# Following side-chain swaps in a nanobody against a MazG domain

The starting design is a nanobody that sits against a helical, glutamate-rich face of the putative catalytic core of a MazG NTP pyrophosphohydrolase. Every structure and outcome here is a model's prediction, and no binding was measured.

Target: MKDLIKKIHEQNVKAGWWTDLQTGESLQSTATEPAKRNVPEMLCLVHSEISEAMEGYRKNLMDDKLPHRPMLEVELADAVIRICDMAGGLGLDLEGAIHEKLAFNASRADHKIENRVLENGKKF

Starting nanobody: QVQLQESGGGLVQPGGSLRLSCAASGSILSFKLMGWYRQAPGKQRELVAAILRLGIAMYADSVKGRFTISRDNAKNTVYLQMNSLKPEDTAVYYCTAIDRYTMLKYWGQGTQVTVSS

In silico complex, binder last:
């Protein structure tokens, strides 16, 4: 996953998405400064891809640009691309966070399955 | 090239209401996101509200419950209804739009909102 995150982010940097078009300055985070893009806006754009995925699923649509793929699949991929690009530009350890969360969830899931069986069907 | 024209700013007393409008020169269905930023003197520009192409609205915490973003697709116009206005809402308000295909970001010229006794 780190290689994919790096590939995605480097492609977006090369395309100019992390450069101030007026000054030529980099918008990425550094060791001493935070990234200079609007983080709330970037998060809204991730939400936009999820809402478009919902539309594609509800209407059983194929993607306009990749017509051999369901729109649901492509919009989810777009959301992942935006998340990976953001992790690269903000200096976030997304892969490390995913691994740690998966380990935490595995411990909870084992405990939850046992407890759900013992608590009977009231919760199922 | 997309042009955004804001209107509806002005002077209002605390507790009052204003409705800002942003008319686009083309179909607003071509935008992935439209929104409103504001900038008070000596402060950084901040995102106030956004509306996604499919209608989901999002708000900064400072305005949630008081401001409502909406749109009229037939008129290619986005609105910001501002209720219960406070002196700290005083700023220049800018309409913005992000093209769904090119991802280019467009800005209006800004409209002044002043909330004062």
């Amino acid at each position: 996953m780190k290689d994919l995150i790096k590939k995605i982010h480097e492609q977006n940097v090369k395309a100019g998405w992390w450069t101030d078009l007026q000054t030529g300055e980099s918008l990425q985070s550094t060791a001493t400064e935070p990234a200079k893009r609007n983080v709330p806006e970037m998060l809204c754009l991730v939400h936009s891809e999820i809402s478009e995925a919902m539309e594609g699923y509800r209407k059983n649509l194929m993607d306009d640009k990749l017509p051999h793929r369901p729109m649901l699949e492509v919009e989810l991929a777009d959301a992942v691309i935006r998340i990976c690009d953001m992790a690269g530009g903000l200096g976030l350890d997304l892969e490390g966070a995913i691994h740690e969360k998966l380990a935490f969830n595995a411990s909870r899931a084992d405990h939850k399955i046992e407890n759900r069986v013992l608590e009977n069907g009231k919760k199922f | 090239q997309v042009q955004l024209q804001e209107s509806g700013g002005g002077l209002v007393q605390p507790g009052g209401s204003l409705r800002l409008s942003c008319a686009a020169s083309g179909s607003i269905l071509s935008f992935k996101l439209m929104g409103w930023y504001r900038q008070a003197p000596g402060k950084q520009r901040e995102l106030v509200a956004a509306i996604l192409r499919l209608g989901i609205a999002m708000y900064a915490d400072s305005v949630k419950g008081r401001f409502t973003i909406s749109r009229d697709n037939a008129k290619n116009t986005v609105y910001l209804q501002m209720n219960s206005l406070k002196p700290e809402d005083t700023a220049v308000y800018y309409c913005t739009a992000i093209d769904r295909y090119t991802m280019l970001k467009y800005w209006g010229q800004g409209t002044q909102v002043t909330v004062s006794s």

Numbering is sequential along each chain, not an antibody scheme. In CDR1, binder K32 forms salt bridges with target E49 and E52. CDR2 lies along target C44 to E55, where binder R53 pairs with E52 and E55. CDR3 reaches target W17, E41 and L45, while the framework meets N38, P40 and E41. All swaps are in the binder.

## 1. I56D and M58W

With I56D and M58W in CDR2, predicted binding rises over the starting design. Binder I56 only grazes target S51, whereas D56 rests against target H47 and hydrogen-bonds to it. W58 keeps the methionine's contact with target C44 and trades H47 for P40, a plausible partner for a flat ring. Either swap could be responsible, and both carry forward into the running best.

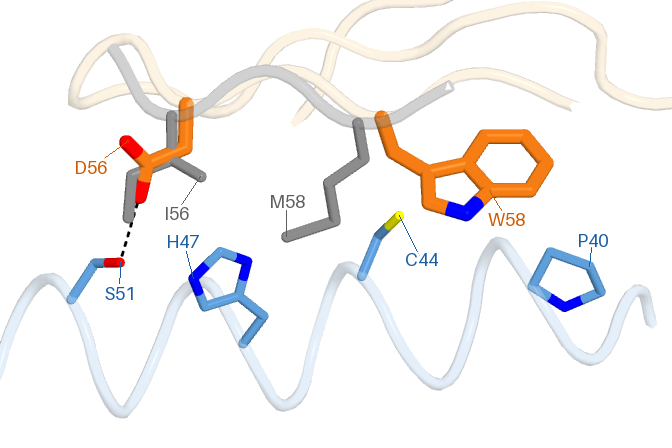
M58W and I56D beside target P40, C44, H47 and S51, with old side chains gray, new ones orange and target residues blue. Each close-up shows one of several predicted models, with close polar atoms joined by dashes; some don't hold up in repeat predictions, and the text doesn't count them.

## 2. R53H, M103L and K105N

Together, R53H, M103L and K105N are likely a large setback. The model cannot place this variant reliably. In the running best, binder R53 and K105 pair with target E52 and E41, and M103 touches target W17 and R82. Removing positive charge opposite an acidic surface may explain the loss.

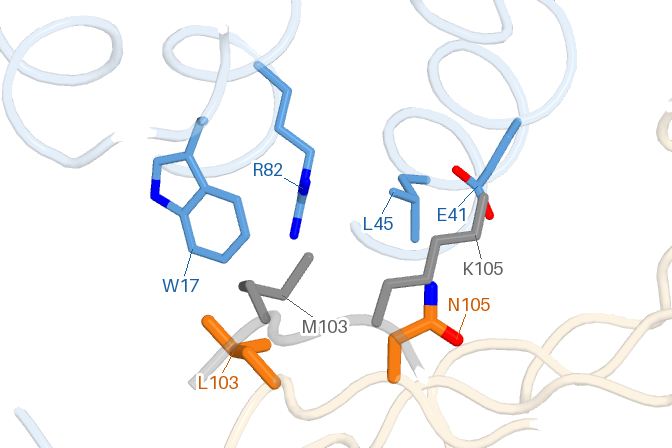
M103L and K105N with target W17, E41, L45 and R82.

## 3. K32R and L54R

After K32R and L54R, the binder is expected to lose affinity relative to the running best. R32 pairs with target E49 and E75 instead of E49 and E52, and leaves L45. R54 gains a salt bridge to target E55 but gives up the leucine's snug contact with E52 and E55. Added charge apparently does not repay the lost packing.

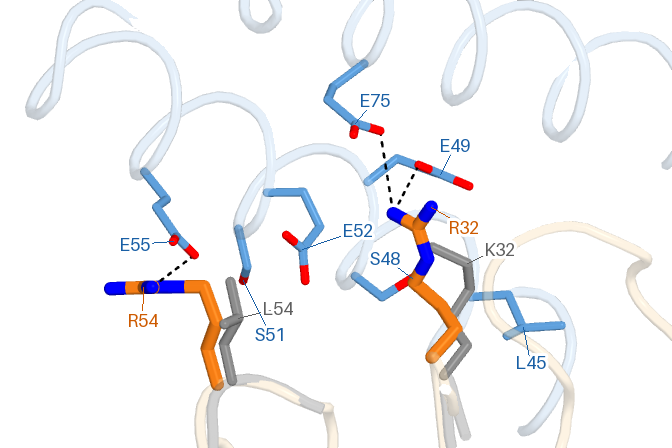
K32R and L54R with target L45, S48, E49, S51, E52, E55 and E75.

## 4. A50F and L52N

With A50F and L52N in CDR2, modelled binding suffers. F50 reaches target E41 and C44, where alanine only brushed C44. N52 hydrogen-bonds to target S51 but abandons C44 and H47, and binder D56 loses its bond to H47. The ring may crowd the site, or asparagine may cover it too poorly.

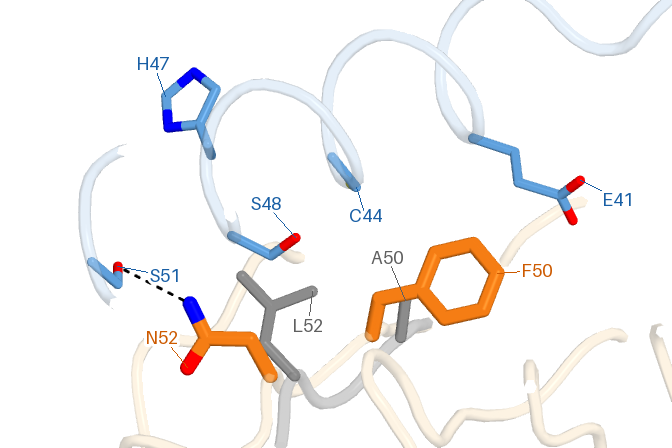
L52N and A50F with target E41, C44, H47, S48 and S51.

## 5. D56E and K105Y

The predicted interaction of the D56E, K105Y variant loses strength against the running best. The longer E56 bonds to target S51 instead of H47. In CDR3, Y105 still meets target E41, but through packing and a hydrogen bond rather than a salt bridge. Binder K32 and L54 also lose touch with target E52, so the cost may be spread out.

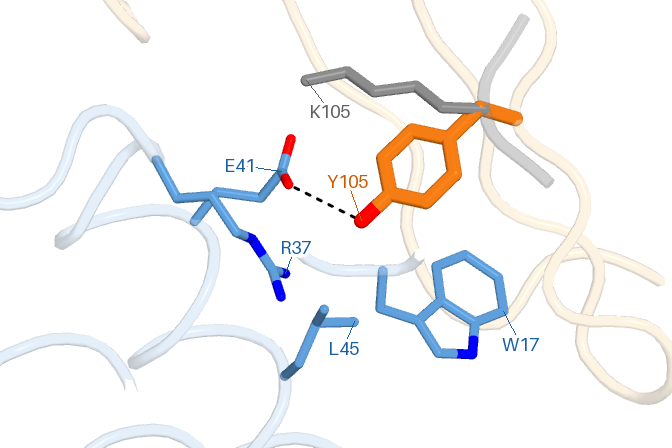
K105Y with target W17, R37, E41 and L45.

## 6. K32L and L52I

Swapping in K32L and L52I raises binding, per the model. L32 surrenders the lysine's salt bridges but still covers target L45, S48 and E49, adds a backbone hydrogen bond to S48, and removes a positive charge near target R82. I52 keeps target H47 and S48 while releasing C44, and binder R100 gains a salt bridge to target E75. Nonpolar packing may suit position 32 better than charge, though neither swap is tested alone. This becomes the running best.

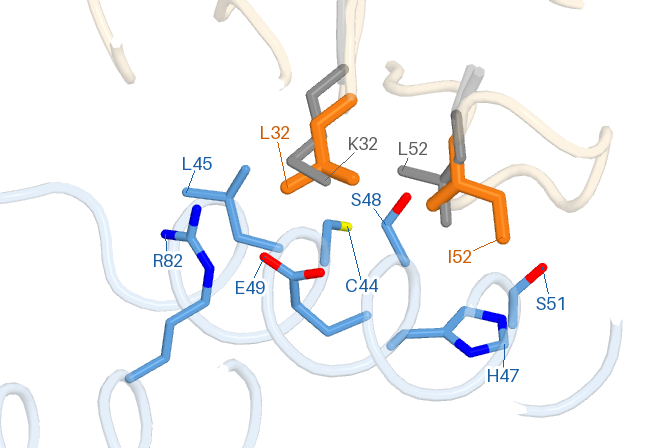
K32L and L52I with target C44, L45, H47, S48, E49, S51 and R82.

## 7. I52L and R100L

Combining I52L with R100L is likely a major setback. No dependable binding geometry emerges. Leucine already served at binder position 52 in earlier designs, so suspicion falls on R100L, which removes CDR3's salt bridges to target E52 and E75.

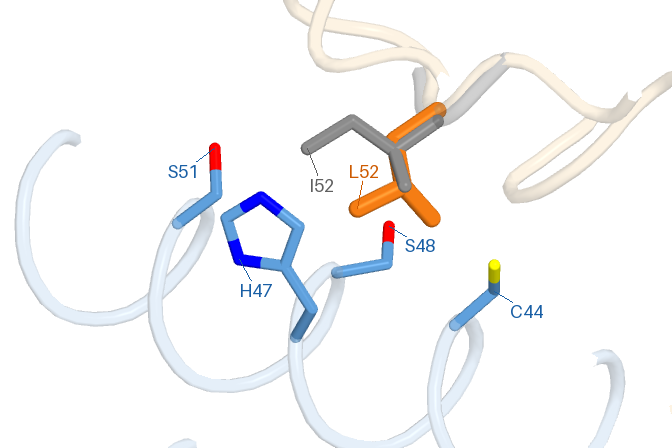
I52L laid onto the earlier design's pose, with target C44, H47, S48 and S51.

## 8. S30E and Y101V

After S30E and Y101V, predicted affinity is about level with the running best, which is retained. Binder position 30 makes no lasting contact as either residue. V101 still touches target K65 but lacks the tyrosine's hydrogen bond to target D64, suggesting that this bond matters little.

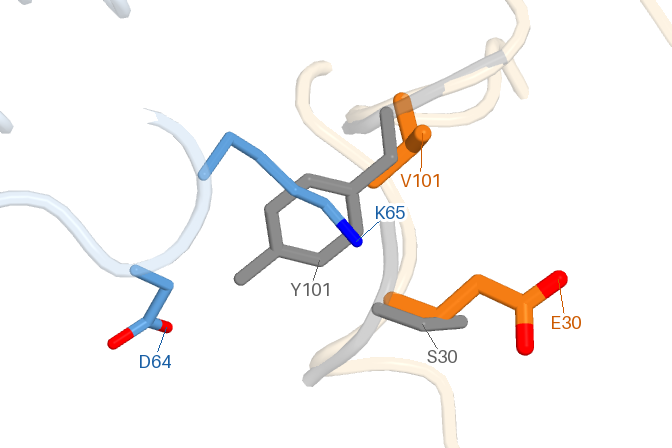
Y101V and S30E with target D64 and K65.

## 9. R100H and Y101R

With R100H and Y101R in CDR3, computed binding suffers. The shorter, mostly neutral H100 only skims target E49, E75 and D78, losing the arginine's salt bridges. R101 touches target K65 without bonding to D64. Moving the positive charge one residue along apparently cannot replace it.

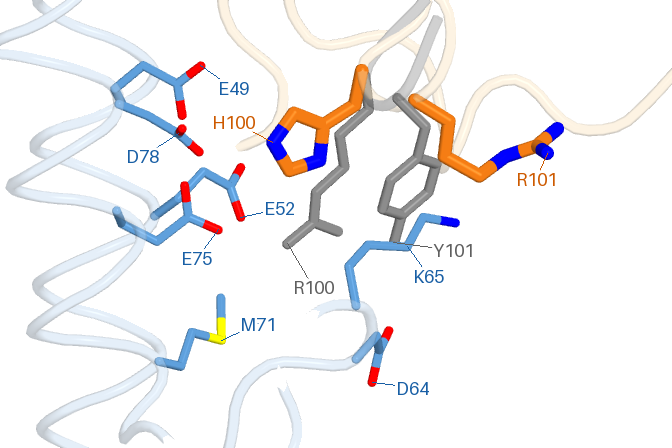
R100H and Y101R with target E49, E52, D64, K65, M71, E75 and D78.

## 10. R53I and K105R

The R53I, K105R variant is predicted to bind far more weakly than the running best. Its placement is uncertain, so new contacts cannot be read. Arginine at 105 keeps the charge that faced target E41, whereas isoleucine at 53 cannot form a salt bridge with target E52, making R53I the likelier cause.

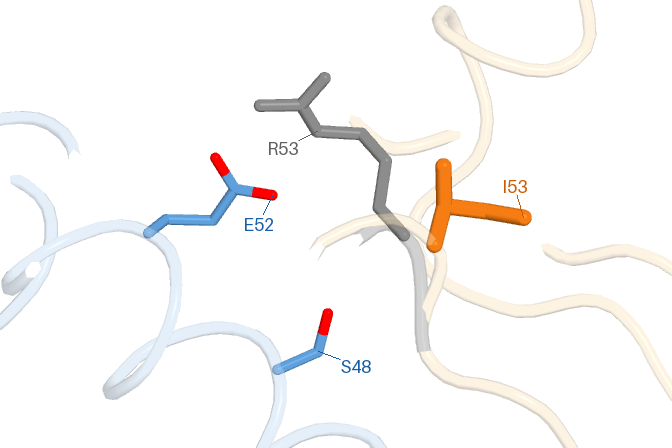
R53I laid onto the earlier design's pose, with target S48 and E52.

## 11. I28L, A57T and M103G

With I28L, A57T and M103G, modelled binding rises. Binder positions 28 and 57 make no lasting contact before or after, and G103 retains only a trace of the methionine's contact with target W17. Binder Y37 takes over target N38 from binder L47, and R100 loses target E75. These contacts do not explain the gain. All three swaps join the running best.

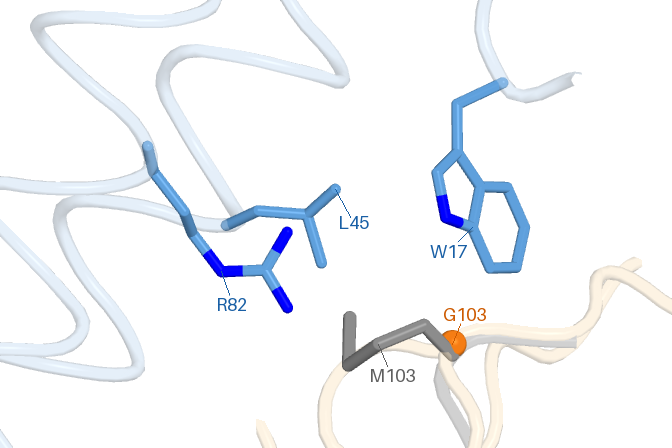
M103G with target W17, L45 and R82.

## 12. L32K, I52L and T57A

Restoring starting residues through L32K, I52L and T57A is likely a setback. K32 pairs with target E49 but loses the leucine's contact with E52 and backbone bond to S48. L52 regains target C44, and position 57 stays out of contact. This agrees with variant 6 without separating the swaps.

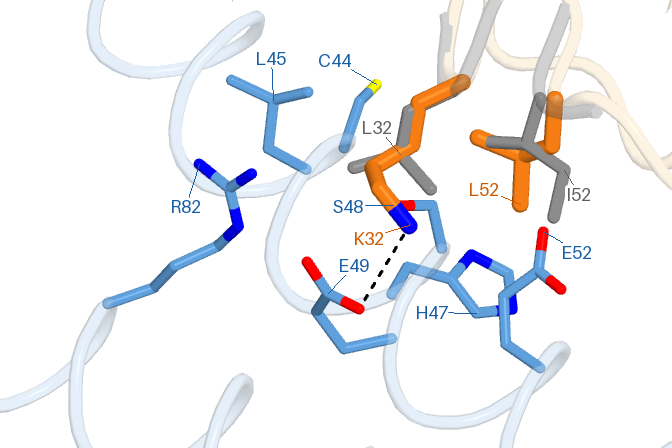
L32K and I52L with target C44, L45, H47, S48, E49, E52 and R82.

## 13. L32E, I52F and L54N

After L32E, I52F and L54N, expected affinity falls far below the running best. E32 hydrogen-bonds to target S48 but leaves L45 and puts a negative charge beside E49. F52 shifts from target S48 to C44, N54 trades broad packing for a hydrogen bond to target S51, and binder D56 loses target H47. Repulsion and poorer fit probably combine.

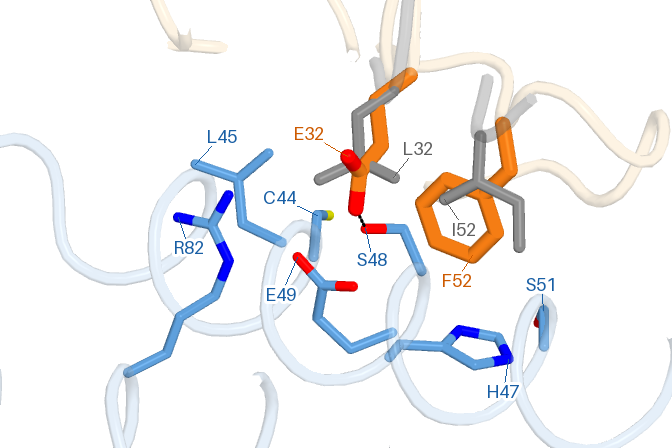
L32E and I52F with target C44, L45, H47, S48, E49, S51 and R82.

## 14. D56L and R100N

Under D56L and R100N, predicted binding suffers badly. L56 lies against target H47 but cannot hydrogen-bond to it. N100 loses the salt bridge to target E52 and merely grazes K65. Binder L32 also loses its backbone bond to target S48, suggesting that the disturbance spreads.

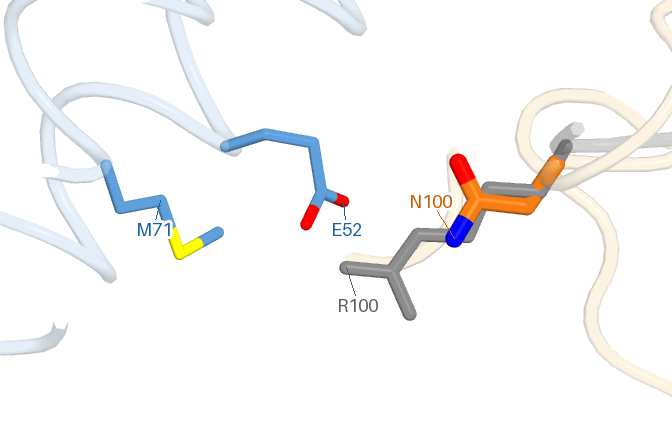
R100N with target E52 and M71.

## 15. I52D and L54G

The modelled interaction of the I52D, L54G variant is much weaker than that of the running best. D52 bonds to target S51 but leaves H47, and G54 has no side chain to cover target S51, E52 and E55. Binder D56 switches from target H47 to S51, and L32 loses its bond to S48. New salt bridges from binder R100 to target D64 and E75 seem unable to offset the lost nonpolar surface.

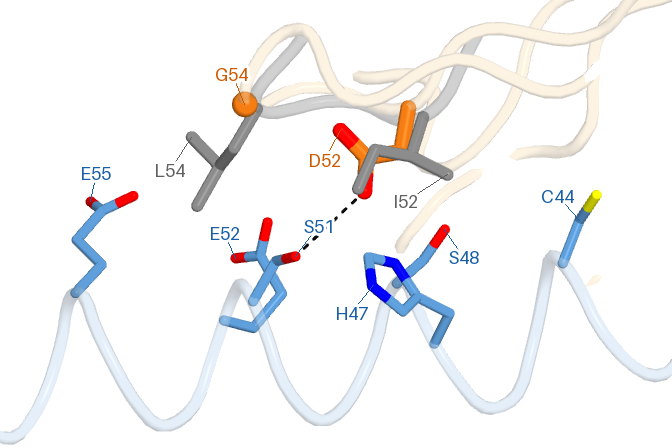
I52D and L54G with target C44, H47, S48, S51, E52 and E55.

## 16. L33G and I98L

Pairing L33G with I98L drops predicted binding sharply. The model finds no trustworthy arrangement for the complex. Binder L33 had covered target C44 and L45, and I98 target E41 and L45. Removing one side chain and reshaping the other plausibly uncovers the patch around L45.

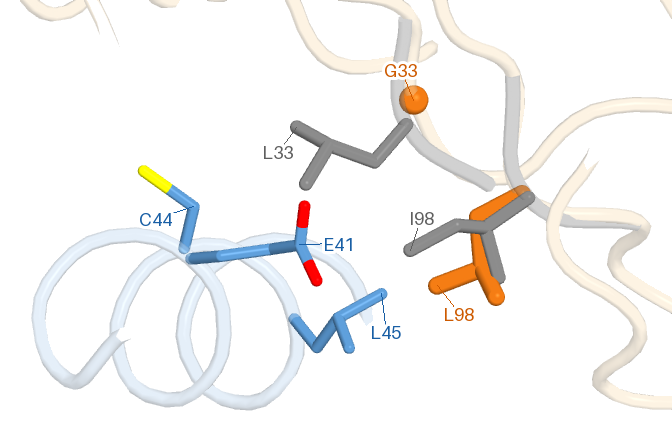
I98L and L33G laid onto the earlier design's pose, with target E41, C44 and L45.

## The resulting design

The best design overall is variant 11, carrying I28L, K32L, L52I, I56D, A57T, M58W and M103G. It is predicted to bind far better than the start, with a confidently modelled interface.

Final nanobody: QVQLQESGGGLVQPGGSLRLSCAASGSLLSFLLMGWYRQAPGKQRELVAAIIRLGDTWYADSVKGRFTISRDNAKNTVYLQMNSLKPEDTAVYYCTAIDRYTGLKYWGQGTQVTVSS

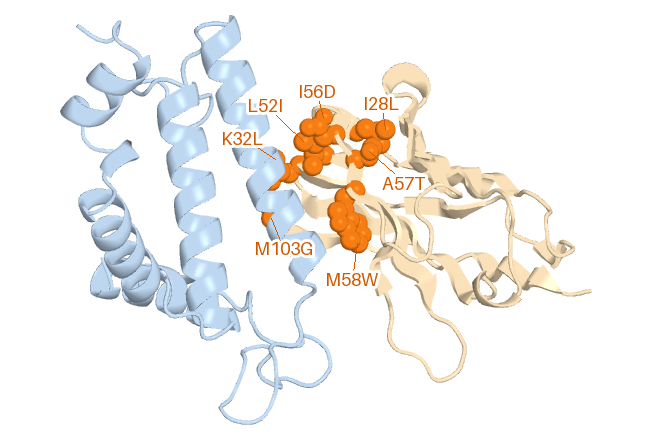
The final complex, with the target pale blue, the binder pale orange and side chains that differ from the start as orange spheres.

## What this target wants

The predictions favor a nonpolar center edged with charges, though grouped swaps leave each position's share uncertain. Binder L32, L33 and I98 cover the area around target L45, while I52 and L54 follow the helix from target H47 to E55. Binder W58 meets target P40 and C44, and the short, polar D56 bonds to target H47. Framework Y37 and L47, never varied, support the contact at target E41.

At the edges, the predictions favor keeping binder R53 and R100 against target E52, and K105 against target E41. Binder positions 30 and 101 appear more tolerant, and 103 needs no large side chain.

The changes to avoid, by these predictions, are removing those positive charges, putting acids at binder 32 or 52, cutting 33 or 54 down to glycine, and trading the aliphatic side chains at 32, 52 and 54 for polar or charged ones, even when a new hydrogen bond or salt bridge results.